Q: One arginine on a target helix meets both an aromatic ring and an acid from the binder. What are these two proteins?

A: The target is a DUF4410 domain-containing protein from Pseudoalteromonas, possibly just one domain of it, and its partner is a 64-residue helical minibinder. All structures and binding outcomes here are predictions from modelling, not measurements.

Q: The target sequence is: MAFITVASVLLCACNSSPKQQTNPSNPVEQNNKAISLTLDTVDFASDTAGAKVKVECLMLERLTTAILKSSQRYPLVVKERIAGVAQTEFVLKATYTNVNAHRWVFPSLRPSSSATVKAEILKNDQVVATISKEIGSGAAFGACDRLEKIALAGGRYISKWAAKQNYN

The starting binder is: LDEYLYIILKEYAGGLSREQIERLADEYDLDELYDVLDDYELDDDEYRALQYIIDYKEEEEEAA

Co-folded model of the target and the binder:
């Protein structure tokens, strides 16, 4: 009863190309089908963050940079909107819909921040996909540092989400 | 992912050696490392340790 298992193990070892397995960063890129998105706006929703947070924390800049950088890992071409330049068929918008600069994570009571990022993909000015994600960070003493880490994570999340959408 | 997070937490207490960083960077794709960084609310030490691994892996891939 024990003799058959040895041969099965060796056959599994012969398929040694694990580097090819699921490189999720590149599966669609090999088909030369990159989707172009215009990043139209990255903004705060009305009354979402205090003026001090908007001025002192680089949340808009970090989210924008993270979307542009992280999208390069997927079959996406994301470019910021330029006035007077024709937009691509699909448009991406990102919005912070909630910002909590000072949050206590009970019971640890360590410093924490959170924000909710919303992303929309539009085709012909109509929303065809939307996502909303609450992101937290306790990984810094200062609230701006935590909010900027949230912005970076939000941009990675949005880029990964955008790559999974159906653009037909 | 649970196993990856457990490994990071298990090793954070004294910082990671160069060999540990290299080994973890070889074992995991950037996507997996970023998933842990972003999907878990890490503390400062855990975040820093994972960021070192990510930085090493990104530098290695950029040089290649």

Where do they meet?

A: That arginine is R156, which the binder's Y34 lies against and D38 pairs with. Along the same third binder helix, D38 touches target A153, L30 and D31 meet target R73, and D35 pairs with target K160. Binder loop residue E41 reaches target R103, R110, S112, G136 and S137, while Y47 in the fourth helix rests on target A139 and K149. Each step alters the best design so far and is compared with it.

Q: Does Y34->H + D38->L make this a better binder?

A: No, a far worse one is predicted, with no reliable bound arrangement. Leucine cannot keep D38's salt bridge to target R156, and histidine offers that arginine a smaller ring. Either could be responsible.

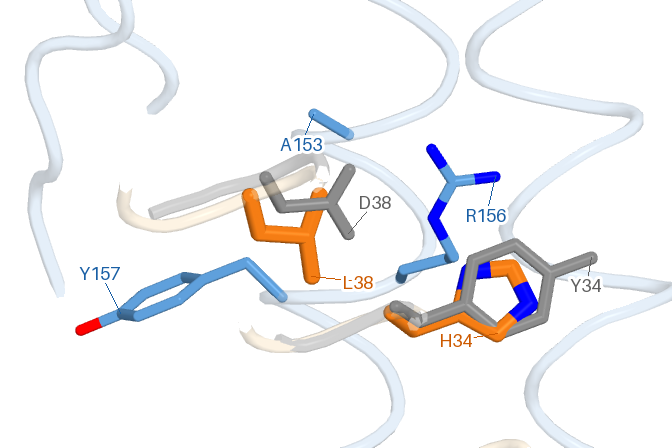
Y34->H + D38->L overlaid on the earlier pose near target A153, R156 and Y157, with old side chains gray, new ones orange and target residues blue. Throughout, dashed lines are the polar contacts of just the one model drawn; only those that persist from model to model count as bonds in the text.

Q: How does Y34->F + A64->Q affect recognition of the target?

A: Predicted recognition improves, and both changes carry forward. Y34 lay against target R156 alone, whereas F34 also touches R73. Dropping the hydroxyl may let the ring settle between the arginines. Position 64, at the binder's tip, stays out of contact, though its contribution is not separated.

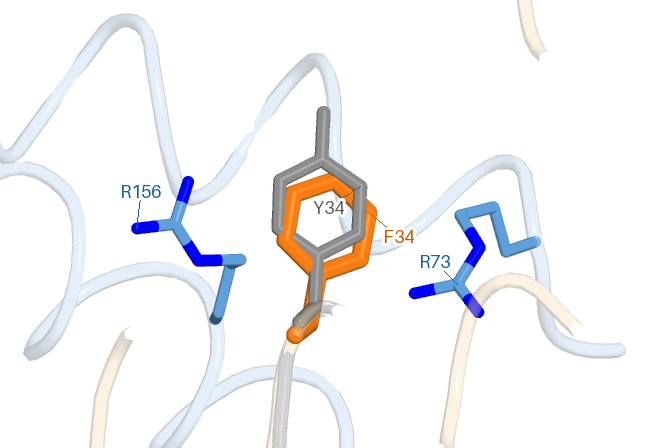
Y34->F with target R73 and R156.

Q: Can you tell me whether D31->T + D38->E improves or worsens binding?

A: It worsens predicted binding greatly, leaving the placement uncertain. Threonine lacks the charge that paired D31 with target R73. Glutamate keeps D38's charge, but its extra carbon may fit poorly beside target A153 and R156.

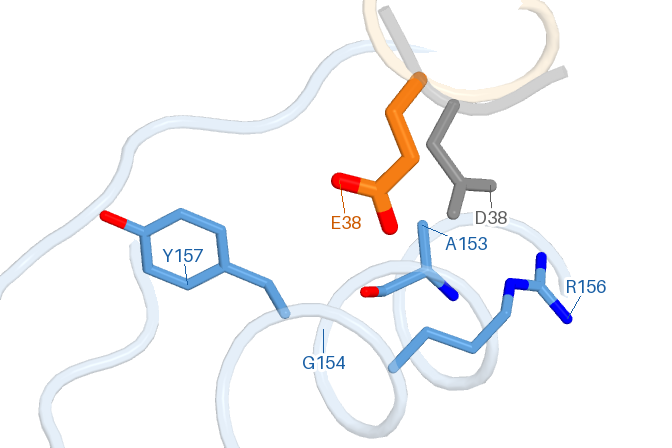
D38->E overlaid on the earlier pose near target A153, G154, R156 and Y157.

Q: Say whether D29->E + F34->M + D38->E raises binding.

A: It doesn't; predicted binding drops sharply, and no convincing complex forms. D29 had no lasting target contact, so suspicion falls on the two neighbours of target R156: a flat ring becomes a flexible chain, and the acid again lengthens.

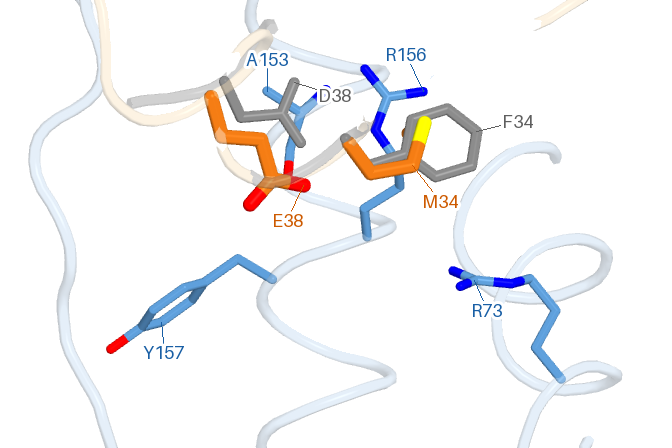
F34->M + D38->E overlaid on the earlier pose near target R73, A153, R156 and Y157.

Q: Does the F34->M + E41->L + L42->M variant lose affinity?

A: Yes, predicted affinity falls steeply, with no dependable pose. The ring between the target's arginines goes, and leucine cannot replace E41's salt bridge to target R103. L42 only grazed target G138 and A139, making it a less obvious cause.

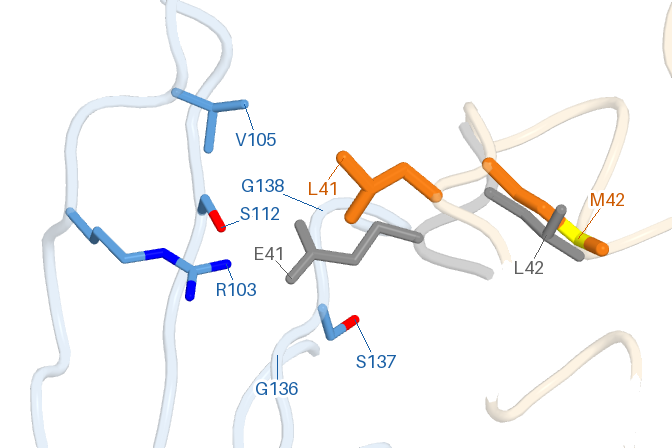
E41->L + L42->M overlaid on the earlier pose near target R103, S112 and G136 to G138.

Q: Is the binder better with D29->T + L42->F + D44->E?

A: No, it is predicted to be far worse, without a settled position. D44, early in the fourth helix, touched target A139 and hydrogen-bonded to the backbone of A140. A longer acid there, or a bulky ring at 42, might crowd that target loop.

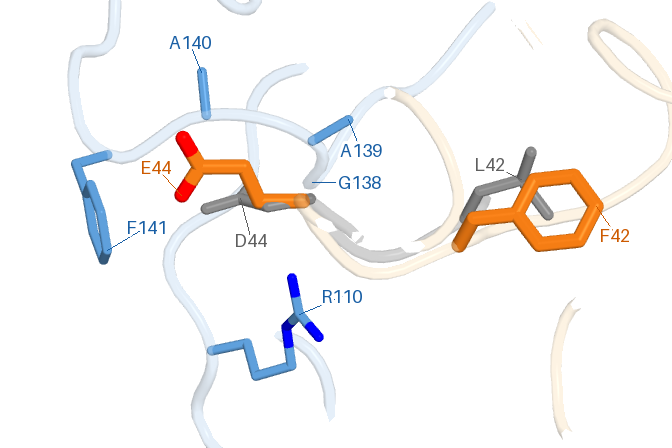
L42->F + D44->E overlaid on the earlier pose near target R110 and G138 to F141.

Q: Help me understand what D31->E + L37->Q + D44->N does to recognition.

A: Predicted recognition suffers badly, and the docking becomes unreliable. The acid facing target R73 grows longer, a leucine brushing target R156 turns polar, and D44 loses its charge. Even modest substitutions can be costly together, though their shares are unknown.

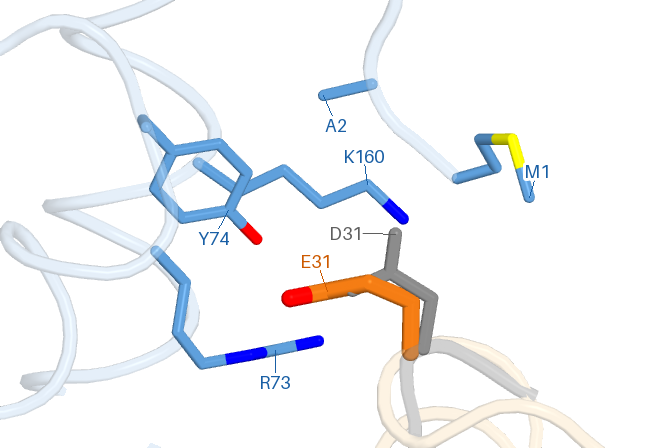
D31->E overlaid on the earlier pose near target R73, Y74 and K160.

Q: Does L9->I + R23->E + D43->Y improve or worsen binding?

A: It improves predicted binding, so all three are kept. In the binder's loop, D43 only skimmed target R110, G138 and A139; Y43 rests against R110, plausibly because a ring suits arginine's flat end. Binder E58 also gains a salt bridge to target K69. Positions 9 and 23 make no steady contact, but indirect effects remain possible.

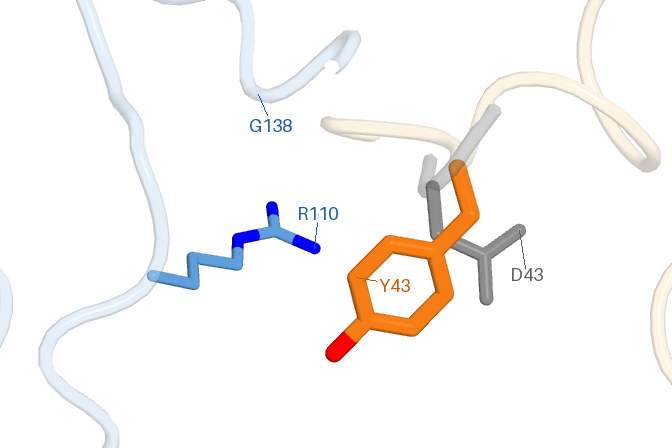
D43->Y with target R110 and G138.

Q: Would E41->P + E59->A raise binding?

A: It wouldn't; predicted binding is lower, and the pose moves. E41 paired with target R103, hydrogen-bonded to R110 through a backbone contact and touched G136. Proline keeps none of these. Position 59 is out of contact either way.

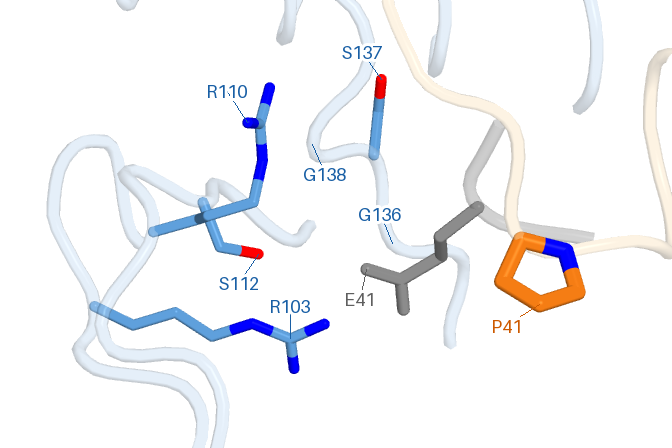
E41->P with target R103, R110, S112 and G136 to G138.

Q: Is affinity lost with E41->Y + Y47->E?

A: Yes, a large loss is predicted, with no trustworthy pose. Acid and ring trade places: tyrosine cannot form a salt bridge with target R103, and glutamate, although opposite in charge to target K149, lacks the broad surface Y47 laid against it.

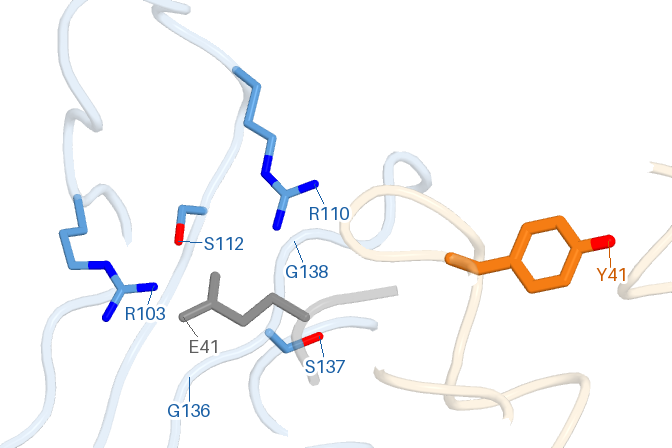
E41->Y overlaid on the earlier pose near target R103, R110, S112 and G136 to G138.

Q: Does L30->K + D31->R + E41->K make a better binder?

A: No, a far worse one in the model, which finds no clear placement. L30 lay against target R73, D31 bonded to R73 and Y74, and E41 paired with R103. Positive side chains facing those arginines probably repel them.

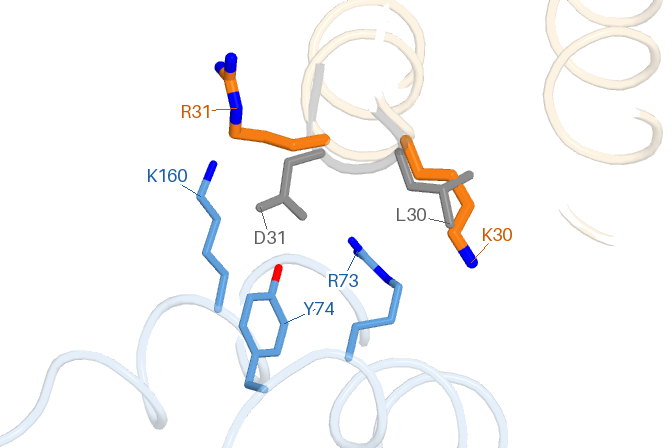
L30->K + D31->R overlaid on the earlier pose near target R73, Y74 and K160.

Q: What is the effect of D31->L + E41->Y + Y47->Q on recognition?

A: Predicted recognition suffers heavily, and the complex is poorly defined. No positive charge is added, but the acids for target R73 and R103 disappear, along with the ring on K149. Simply removing these partners appears costly.

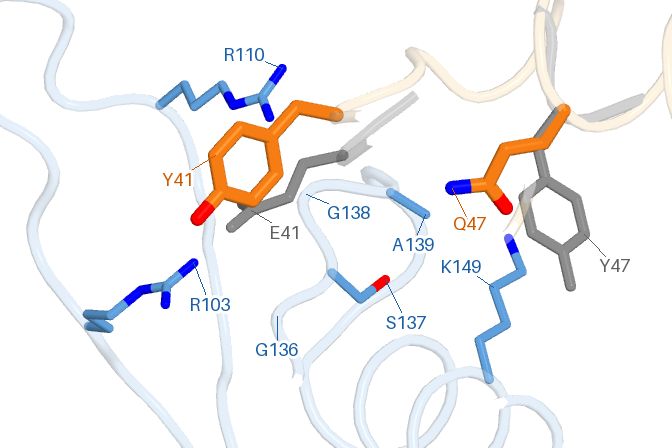
E41->Y + Y47->Q overlaid on the earlier pose near target R103, R110, G136 to A139 and K149.

Q: Can you tell me whether E27->K + Y52->R + I53->V helps or hurts binding?

A: It helps greatly in the prediction, and this becomes the best design so far. Position 27 in the second helix and positions 52 and 53 in the fourth have no steady target contact before or after, and binder D44 even loses its hydrogen bond to target A140. The contacts do not explain the gain.

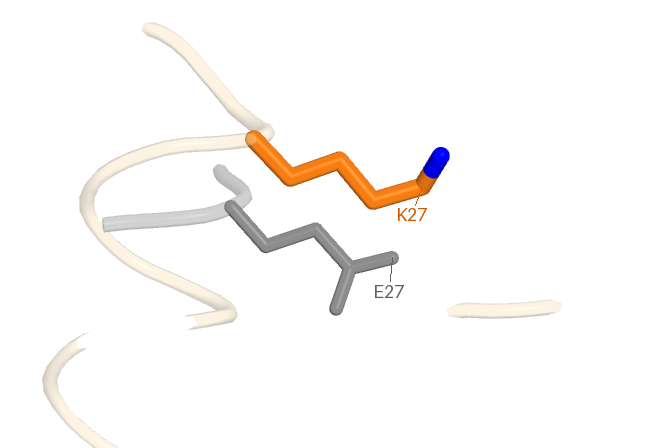
E27->K, with no target residue near enough to draw.

Q: Say whether D31->S + F34->M + E61->A raises binding.

A: It doesn't; predicted binding is much lower, with no credible pose. Serine gives up D31's charge beside target R73 and Y74, while methionine removes the ring between R73 and R156. E61 had no lasting contact, so the first two are likelier causes.

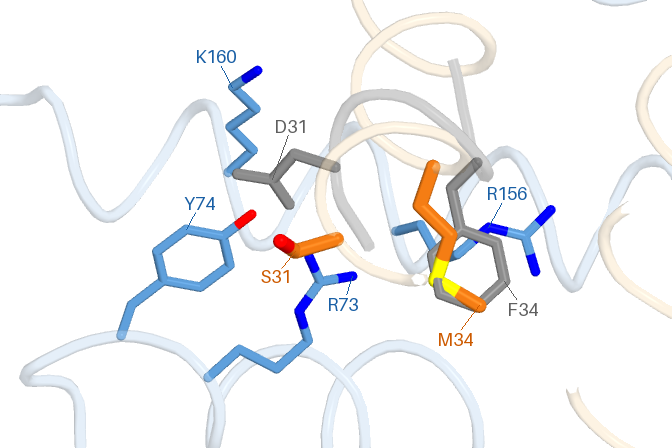
D31->S + F34->M with target R73, Y74, R156 and K160.

Q: Does the E41->P + R48->K variant lose affinity?

A: Yes, predicted affinity is lost. Proline again gives up the contacts with target R103, R110 and G136, while position 48 in the fourth helix stays clear of the target.

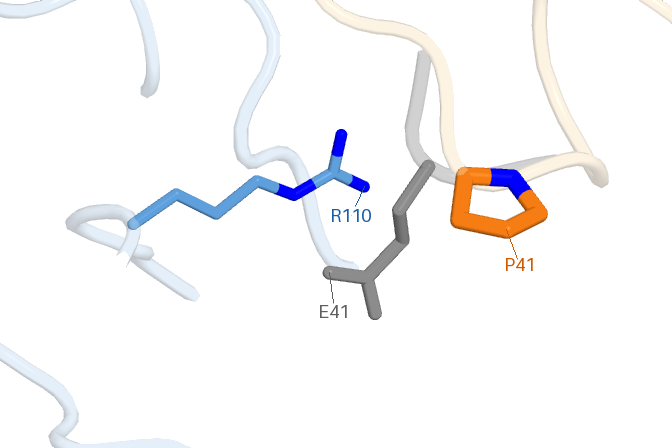
E41->P near target R110, with the old binder overlaid on the new pose.

Q: Does R18->Q + E41->P give a better binder?

A: No, a worse one is predicted. Position 18 in the second helix makes no contact, and the same E41 contacts vanish. Proline has now lost alongside three different companion changes, which points to position 41 itself.

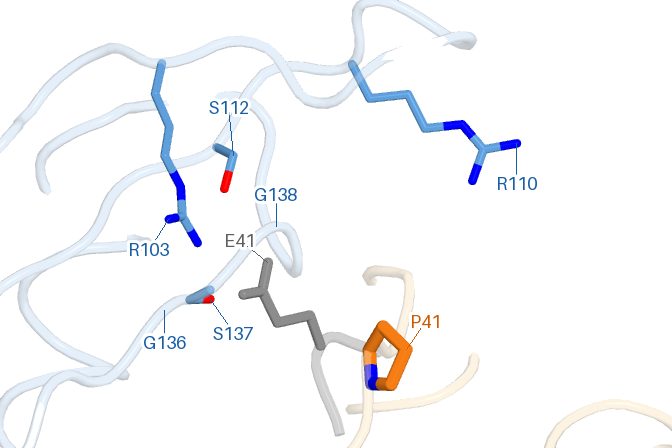
E41->P with target R103, R110, S112 and G136 to G138.

Q: How do F34->L + Y43->W + E61->R affect recognition?

A: Predicted recognition suffers greatly. L34 still touches target R156 but no longer R73, and binder D31 loses its hold on target Y74. W43 still rests on target R110, and position 61 remains out of contact. The damage may therefore centre on position 34, although it is not isolated.

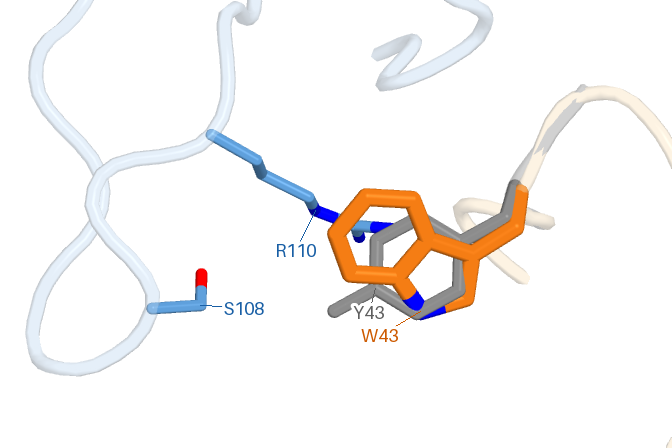
Y43->W near target S108 and R110, with the old binder overlaid on the new pose.

Q: Does D39->N + E41->K + L50->M improve or worsen binding?

A: It worsens predicted binding by a wide margin. K41 keeps none of glutamate's contacts and probably is repelled by target R103 and R110. Positions 39 and 50 have no steady target contact in either form.

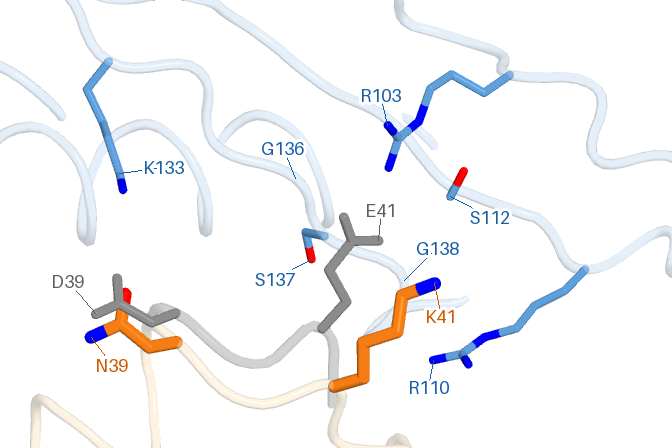
D39->N + E41->K with target R103, R110, S112, K133 and G136 to G138.

Q: Which design comes out best overall?

A: The one carrying L9->I + R23->E + E27->K + Y34->F + D43->Y + Y52->R + I53->V + A64->Q. It is predicted to bind far better than the start, with a confidently modelled interface.

Its sequence is: LDEYLYIIIKEYAGGLSREQIEELADKYDLDELFDVLDDYELYDDEYRALQRVIDYKEEEEEAQ

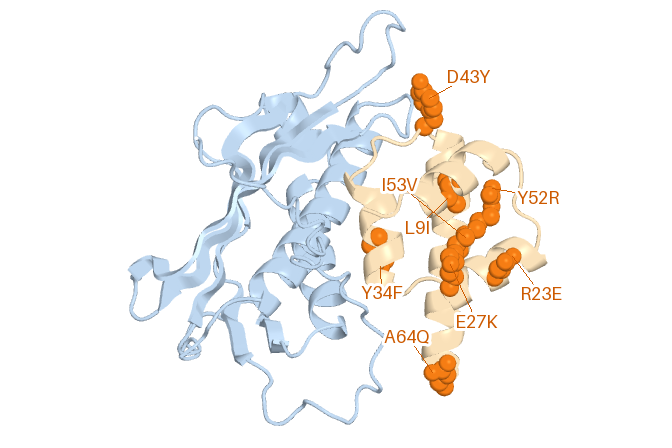
The final complex, with the target pale blue, the binder pale orange and side chains differing from the start as orange spheres.

Q: What does this target want from a binder?

A: The predictions favor acids and rings against its arginines and lysines. The binder's acids are D31 for target R73 and Y74, D38 for R156, and E41 for R103 and R110, with E41 the best supported. Binder D35 pairs with target K160, though it is never varied, and D44 pairs with target K149 in the final design. For packing, they favor binder F34 between target R73 and R156, Y43 on R110, Y47 on A139 and K149, and L30 on R73.

They disfavor positive charge at binder positions 30, 31 and 41, removing the acids at 31, 38, 41 or 44, lengthening the aspartates among them, and replacing the ring at 34 or 47 with a non-aromatic side chain. All changes come in groups, so these preferences are inferences. Positions away from the interface also deserve attention, since changes there alone can bring a large predicted gain.